The target was SKP1-like protein.

Target sequence: MAASTSATKVKLKSSDDEMFEVDEAVAHESQTIKNMIEDTGVDAPIPLPNVSSKILAKVIEYCRYHVDAAKTTDDKPAVGEEDVKTWDAEFVKVEQSVLFDLILAANYLNIKNLLDLTCQTVADMIKGKTPEEIRKTFNIKNDFTPEEEEDVRRENQWAFE

Starting nanobody, numbered sequentially along its chain: QVQLQESGGGLVQAGGSLRLSCAASGNLTFAIFMGWYRQAPGKEREFVAGIMLNRGADYADSVKGRFTISRDNAKNTVYLQMNSLKPEDTAVYYCAVLDIRRDPPSRLYLYWGQGTQVTVSS

Folding the sequences together gives this model.
Amino acid sequence: MAASTSATKVKLKSSDDEMFEVDEAVAHESQTIKNMIEDTGVDAPIPLPNVSSKILAKVIEYCRYHVDAAKTTDDKPAVGEEDVKTWDAEFVKVEQSVLFDLILAANYLNIKNLLDLTCQTVADMIKGKTPEEIRKTFNIKNDFTPEEEEDVRRENQWAFE
Amino acid sequence: QVQLQESGGGLVQAGGSLRLSCAASGNLTFAIFMGWYRQAPGKEREFVAGIMLNRGADYADSVKGRFTISRDNAKNTVYLQMNSLKPEDTAVYYCAVLDIRRDPPSRLYLYWGQGTQVTVSS
Repeated sequence: MAASTSATKVKLKSSDDEMFEVDEAVAHESQTIKNMIEDTGVDAPIPLPNVSSKILAKVIEYCRYHVDAAKTTDDKPAVGEEDVKTWDAEFVKVEQSVLFDLILAANYLNIKNLLDLTCQTVADMIKGKTPEEIRKTFNIKNDFTPEEEEDVRRENQWAFE
Repeated sequence: QVQLQESGGGLVQAGGSLRLSCAASGNLTFAIFMGWYRQAPGKEREFVAGIMLNRGADYADSVKGRFTISRDNAKNTVYLQMNSLKPEDTAVYYCAVLDIRRDPPSRLYLYWGQGTQVTVSS
């Protein structure tokens, strides 16, 4: 057991200028941040101009959990695979706007497991649905004018021949 | 404004193959989903195949094993490779794109193509 409880800290600055301090292991869950650390070190805060503090807090929560869950004792992970799946399922029970922001943040930060989780959540919501049902599921307002909608509908109806 | 352009449809003999393409023009922010739907005469539009950004592909049971969806994110293009075609595959094929936007007024946009005819003769 290491005698020191301190780990190297990485400072992250959100788009709204809030500062977050995380263990380097947690920061390494982001390939983007890991590359920046390897290039420039940890002395200065790493700015994240496309991630708000609200979303960054959620990203850090996800990454910290997964770092802790993956810690091994006697070559076994600390948290079982089914418990991780349960935690992930609860983590994505968020408002849709938060879910979309997490997707964009996970892509920007190159956090593959978070991107996979959040994209799968959307995939489950749209599986097997028509475009009309997808619009209802996400409360998507119509992007076409009434004339454009009629044109699209008319072109589709010729397929009944 | 984003527009979808399908291509690659046509007439083919049963057992043959076609490859459909759908290219999105305009400014997509984050095309999380691209998919193919089809509508045969007298039938409702049905899901054929869909692919998520992270390569999570899904298929209707009727085409599984015969059709393969893929996407080229750099070109905002989705493809449908259709092998072992059957007369029952005859339909107008439509692509759809679900795009996540950063800013209001809407966080999601669903774009829909005009369709391409696929006819499989016996």

Every structure and binding outcome here was computed, and none was measured.

## Step 1: R102K+S106A

In the binder's CDR3, Arg102 grazed target Asn50 and Leu104, while Ser106 had no steady contact. With R102K+S106A, predicted association improved, and this became the parent sequence. In a shifted pose, Lys102 hydrogen-bonded to the target's Asn50 backbone and lay against Leu104, while Ala106 met target Phe100 and Asp101. Either closer fit may have helped.

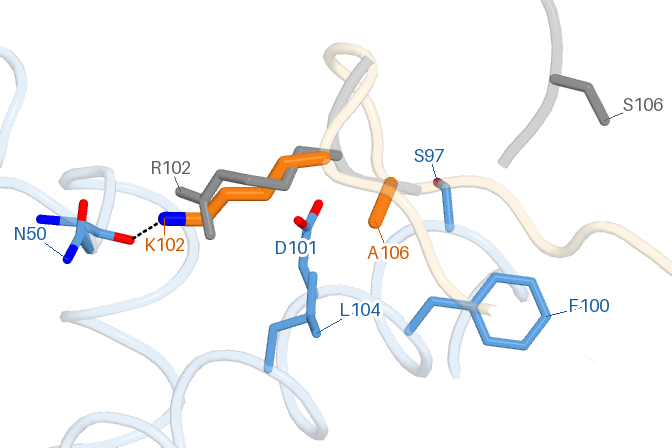
R102K+S106A near target Asn50, Phe100, Asp101 and Leu104, with old side chains gray, new ones orange and target residues blue. Dashes in these pictures mark polar contacts in a single prediction; the discussion ignores those that don't recur across predictions.

## Step 2: L98D+L108D

In CDR3, Leu98 touched target Ile126 and Ile134, and Leu108 touched Phe100, Phe138 and Ile140. Bearing L98D+L108D, the binder was predicted to bind far less strongly. It could not be placed reliably, perhaps because burying carboxylates against nonpolar side chains is costly.

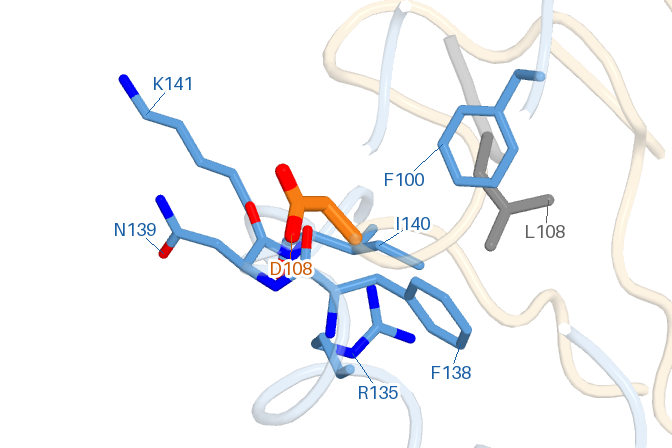
L108D laid onto the parent's pose, near target Phe100, Phe138 and Ile140.

## Step 3: P105V+A106N+L108G

In CDR3, Pro105 met target Ser97, Ala106 met Phe100 and Asp101, and Leu108 lay against Phe100, Phe138 and Ile140. Relative to the parent sequence, the variant was a roughly equivalent binder in the model and was not kept. The new residues made little contact, but a salt bridge from binder Arg107 to target Asp101 in the shifted pose may have compensated.

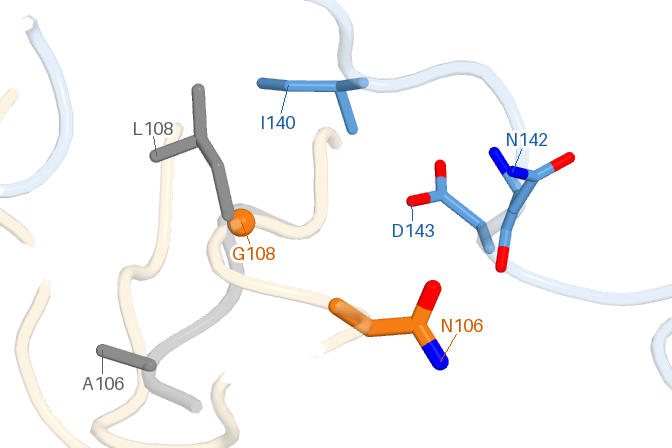
A106N+L108G near target Ile140, Asn142 and Asp143, with the old binder laid onto the new pose.

## Step 4: M52T+R55K

In CDR2, Met52 rested on target Val122 and Ala123, and Arg55 brushed Gln120. Predicted binding under M52T+R55K was impaired. Thr52 only skimmed target Cys119 and Ala123, and Lys55 found no steady partner. Threonine probably lacked methionine's reach.

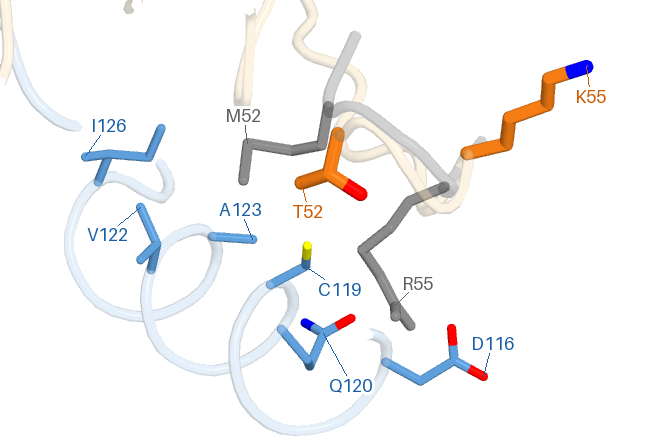
M52T+R55K near target Cys119, Gln120, Val122 and Ala123.

## Step 5: F30G+L98I

Phe30 in CDR1 covered target Ile103, Leu104 and Asn107, while Leu98 touched Ile126 and Ile134. In this variant, modelled recognition was far poorer than in the parent sequence. Gly30 made no lasting contact, and Ile98 retained only target Ile126. Both losses of nonpolar packing plausibly contributed.

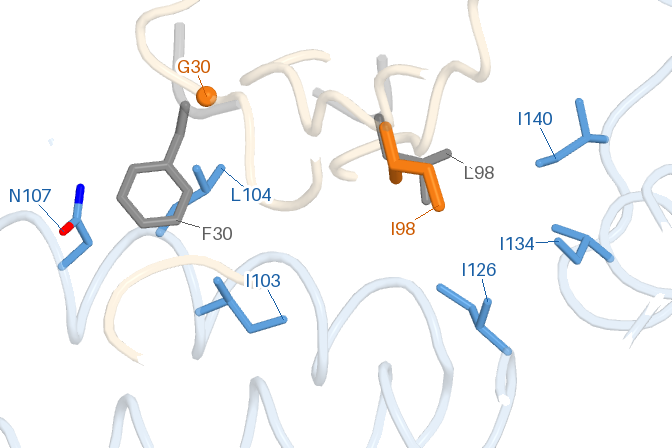
F30G+L98I near target Ile103, Leu104, Asn107, Ile126 and Ile134.

## Step 6: N54Y+R55H+A106N

Asn54 in CDR2 touched target Leu115 and hydrogen-bonded to Asp116. Binder Arg55 brushed target Gln120, and Ala106 met Phe100 and Asp101. With these substitutions, computed association deteriorated. Tyr54 kept target Leu115 but lost the Asp116 bond, and Asn106 made only glancing contacts. A new hydrogen bond from binder His55 to target Gln120 apparently did not compensate.

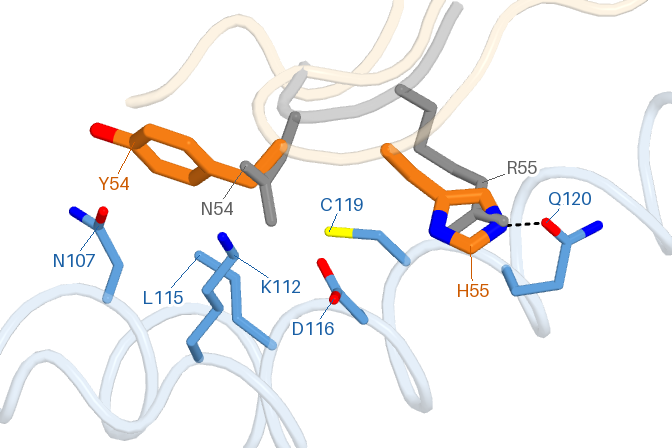
N54Y+R55H near target Leu115, Asp116 and Gln120.

## Step 7: I32L+L53I

Ile32 in CDR1 sat against target Ile103, Cys119 and Val122, while Leu53 in CDR2 grazed Cys119. Bearing I32L+L53I, the binder was expected to bind more strongly and became the parent sequence. Leu32 retained target Ile103 and Val122, and Ile53 skimmed Asn107, Leu115 and Cys119. The contacts did not explain the gain, though altered branching may have improved the fit.

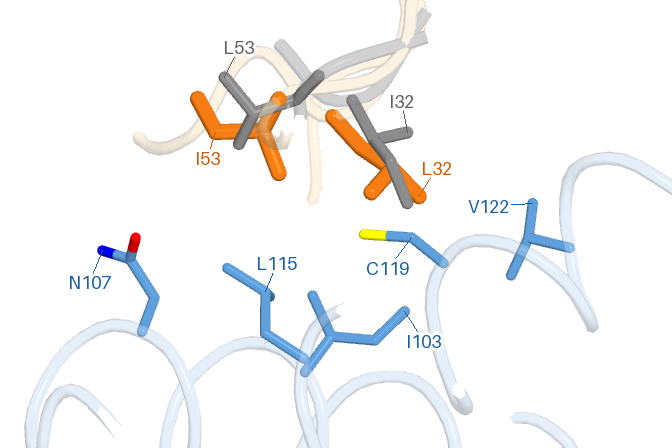
I32L+L53I near target Ile103, Asn107, Leu115, Cys119 and Val122.

## Step 8: A106I+Y111F

In CDR3, Ala106 now only brushed target Ser97, Phe100 and Asp101, and Tyr111 had no steady partner. The substitutions gave a predicted binder about equivalent to the parent sequence, which was retained. Ile106 settled against those target residues and Leu104, and Phe111 reached Asp143. Extra contact at these partly polar sites seemingly added little.

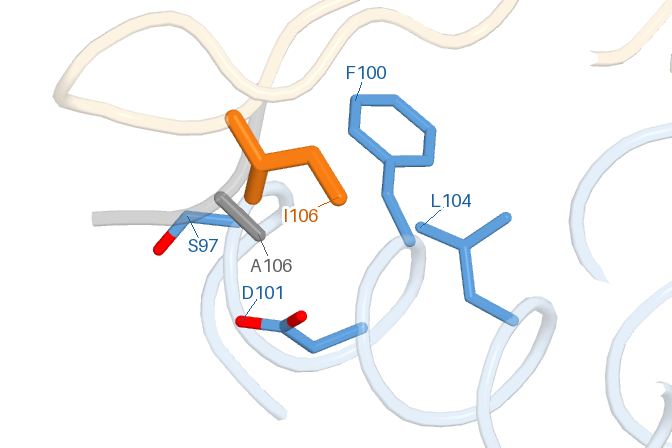
A106I near target Ser97, Phe100, Asp101 and Leu104.

## Step 9: F30I+R107K+L108Y

Binder Phe30 covered target Ile103, Leu104 and Asn107, Arg107 lay near the like-charged Lys141, and Leu108 touched Phe100 and Phe138. Modelled binding under these substitutions was severely impaired. Ile30 kept only target Leu104, Lys107 had no steady contact, and Tyr108 met Phe100 and Ile140. Binder Ile100 also lost target Ile103, so thinner coverage of that helix was a possible cause.

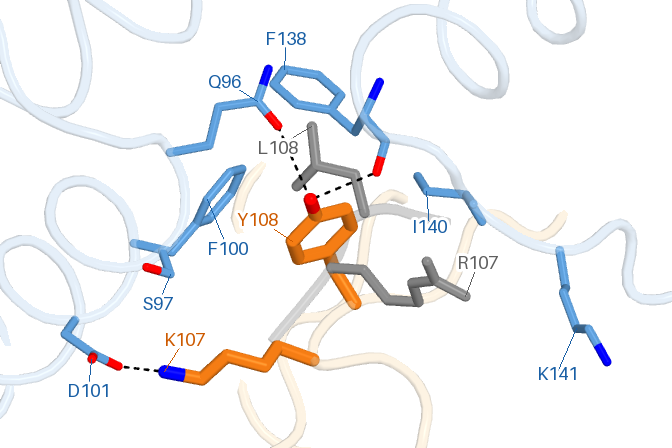
R107K+L108Y near target Phe100, Phe138, Ile140 and Lys141.

## Step 10: F33L+M52K

Phe33 in CDR1 touched target Ile126, and Met52 spanned Cys119, Val122 and Ala123. In this variant, predicted recognition was much poorer. Leu33 met target Ala123 and Ile126, while Lys52 hydrogen-bonded to Gln120 but lost Val122. A charged side chain probably suited this nonpolar patch badly.

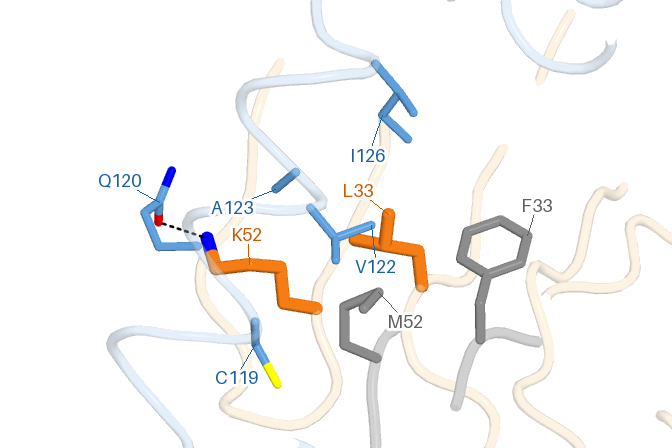
F33L+M52K near target Gln120, Val122, Ala123 and Ile126.

## Step 11: L32M+Y109H

Binder Leu32 rested on target Ile103 and Val122, and Tyr109 in CDR3 grazed Ile140. With L32M+Y109H, computed association deteriorated sharply. Met32 traded target Ile103 for Cys119, and His109 skimmed Asp143. Binder Met52 also lost target Val122, suggesting that neighboring packing had been disturbed.

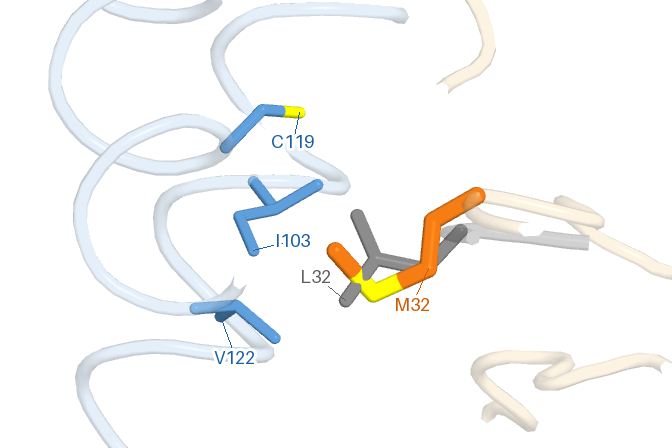
L32M near target Ile103, Cys119 and Val122.

## Step 12: F30Q+L32Y

Binder Phe30 covered target Ile103, Leu104 and Asn107, beside Leu32 on Ile103 and Val122. Bearing F30Q+L32Y, the binder was predicted to bind much less strongly. Gln30 hydrogen-bonded to target Asn107 but gave up the packing, and both Tyr32 and Met52 lacked contact with target Val122. The polar bond was probably a poor exchange for hydrophobic burial.

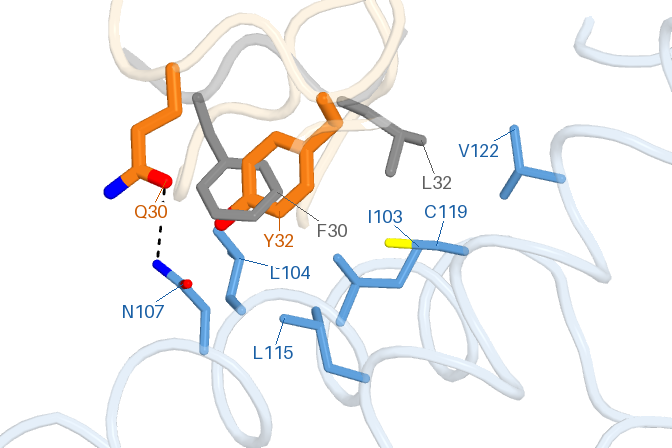
F30Q+L32Y near target Ile103, Leu104, Asn107 and Val122.

## Step 13: M52L+I53S

Binder Met52 spanned target Cys119, Val122 and Ala123, while Ile53 skimmed Asn107, Leu115 and Cys119. Relative to the parent sequence, M52L+I53S made a far poorer binder in the model. Leu52 kept only target Ala123, and Ser53 had no steady partner. Hydrophobicity alone seemed insufficient at position 52, although the smaller residue at 53 may have shared responsibility.

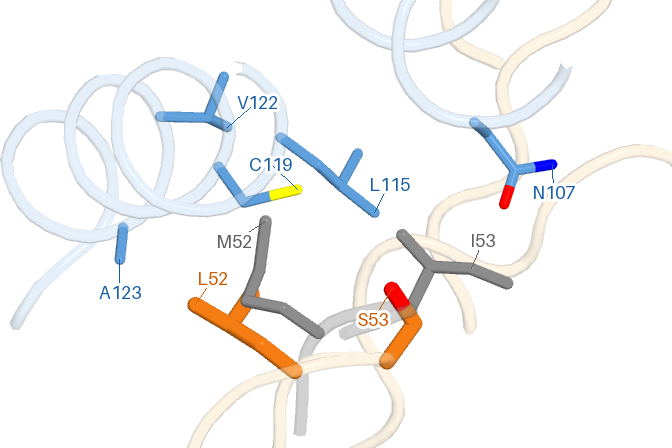
M52L+I53S near target Leu115, Cys119, Val122 and Ala123.

## Step 14: F33N+L108S

Binder Phe33 touched target Ile126, and Leu108 touched Phe100 and Phe138. Predicted binding under F33N+L108S was roughly preserved, and the parent sequence stayed. Asn33 still met target Ile126, and Ser108 still met Phe100. Binder Leu98 picked up target Phe138, so neighbors may have covered for the smaller side chains.

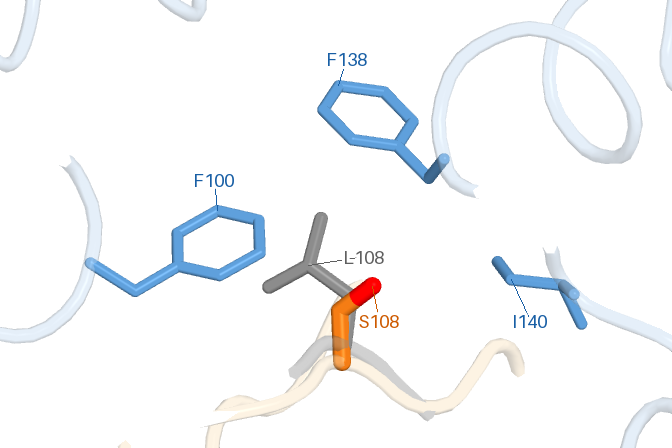
L108S near target Phe100, Phe138 and Ile140.

## Step 15: F33I+N54D+L108M

Binder Phe33 touched target Ile126, and Leu108 touched Phe100 and Phe138. Binder Asn54 lay against target Leu115 and Cys119 and hydrogen-bonded to Asp116. In this variant, modelled recognition was poorer. Met108 kept leucine's contacts, but Ile33 only grazed target Val122 and Ile126. Asp54 replaced the hydrogen bond with a like charge beside target Asp116, a likely source of repulsion.

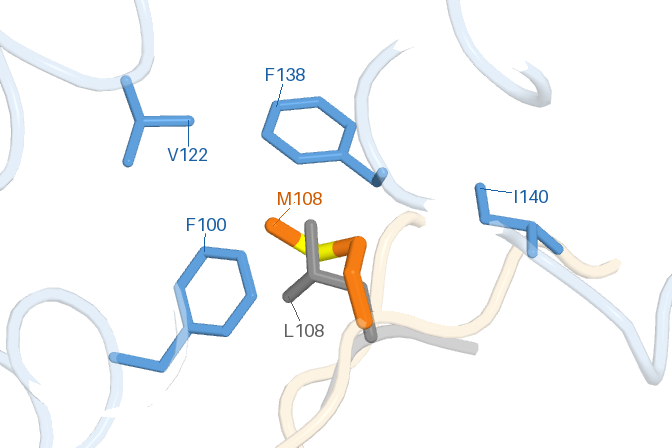
L108M near target Phe100, Phe138 and Ile140.

## Step 16: F30L+G56S+Y109D

Binder Phe30 covered target Ile103, Leu104 and Asn107, Gly56 in CDR2 had no steady contact, and Tyr109 grazed target Ile140. With these substitutions, predicted association improved, and the variant became the parent sequence. Leu30 kept target Leu104 and Asn107, Ser56 brushed Gln120, and Asp109 met Asn142. The backbone of binder Leu110 gained a hydrogen bond to target Asn142, possibly anchoring CDR3, though no substitution could be credited alone.

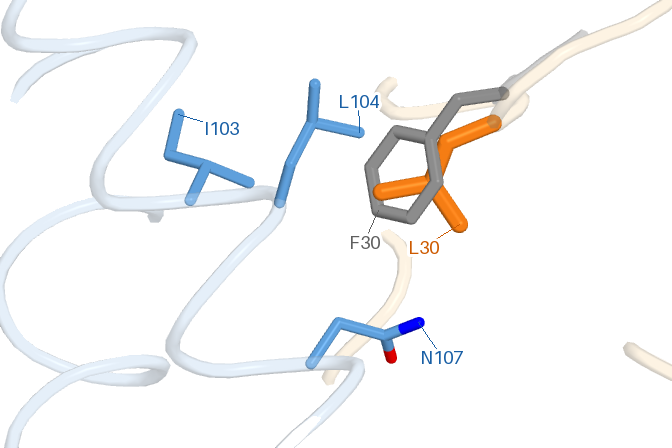
F30L near target Ile103, Leu104 and Asn107.

## The resulting design

The best design carried F30L+I32L+L53I+G56S+R102K+S106A+Y109D. It was predicted to bind far better than the starting nanobody, with a confidently modelled interface.

Final sequence: QVQLQESGGGLVQAGGSLRLSCAASGNLTLALFMGWYRQAPGKEREFVAGIMINRSADYADSVKGRFTISRDNAKNTVYLQMNSLKPEDTAVYYCAVLDIRKDPPARLDLYWGQGTQVTVSS

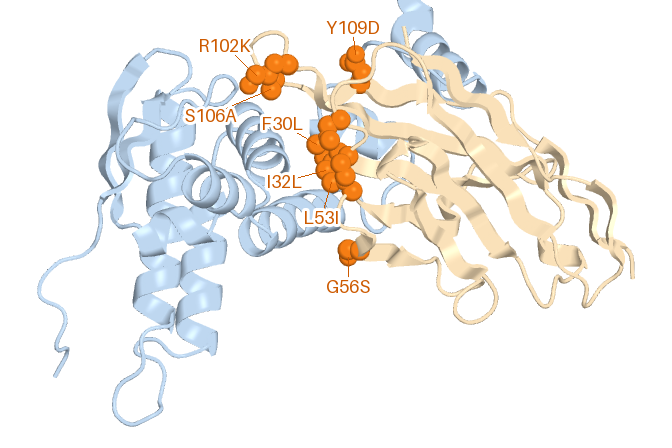
The whole final complex, with the target pale blue, the binder pale orange and side chains differing from the start as orange spheres.

## What the predictions favored

Because substitutions came in groups, these preferences were inferences. The predictions favored well-fitted nonpolar side chains against the target's helices: binder Leu30 on Leu104 and Asn107, Leu32 on Ile103 and Val122, and Met52 across Cys119, Val122 and Ala123. Binder Ile100, on target Phe100, Ile103 and Leu104, was never varied, nor were framework Tyr37 and Trp112 on target Pro131.

Polar contacts bordered this core. Binder Asn54 hydrogen-bonded to target Asp116, Lys102 ended in a salt bridge with Asp101, and Asp109 and the Leu110 backbone engaged Asn142. Binder positions 33, 106 and 108 tolerated some changes in size and polarity.

The predictions disfavored variants with glycine, isoleucine or glutamine at binder position 30, methionine or tyrosine at 32, or any tested replacement of Met52, Asn54 or Leu98. Above all, they argued against putting charges on the hydrophobic patches or an acid beside target Asp116.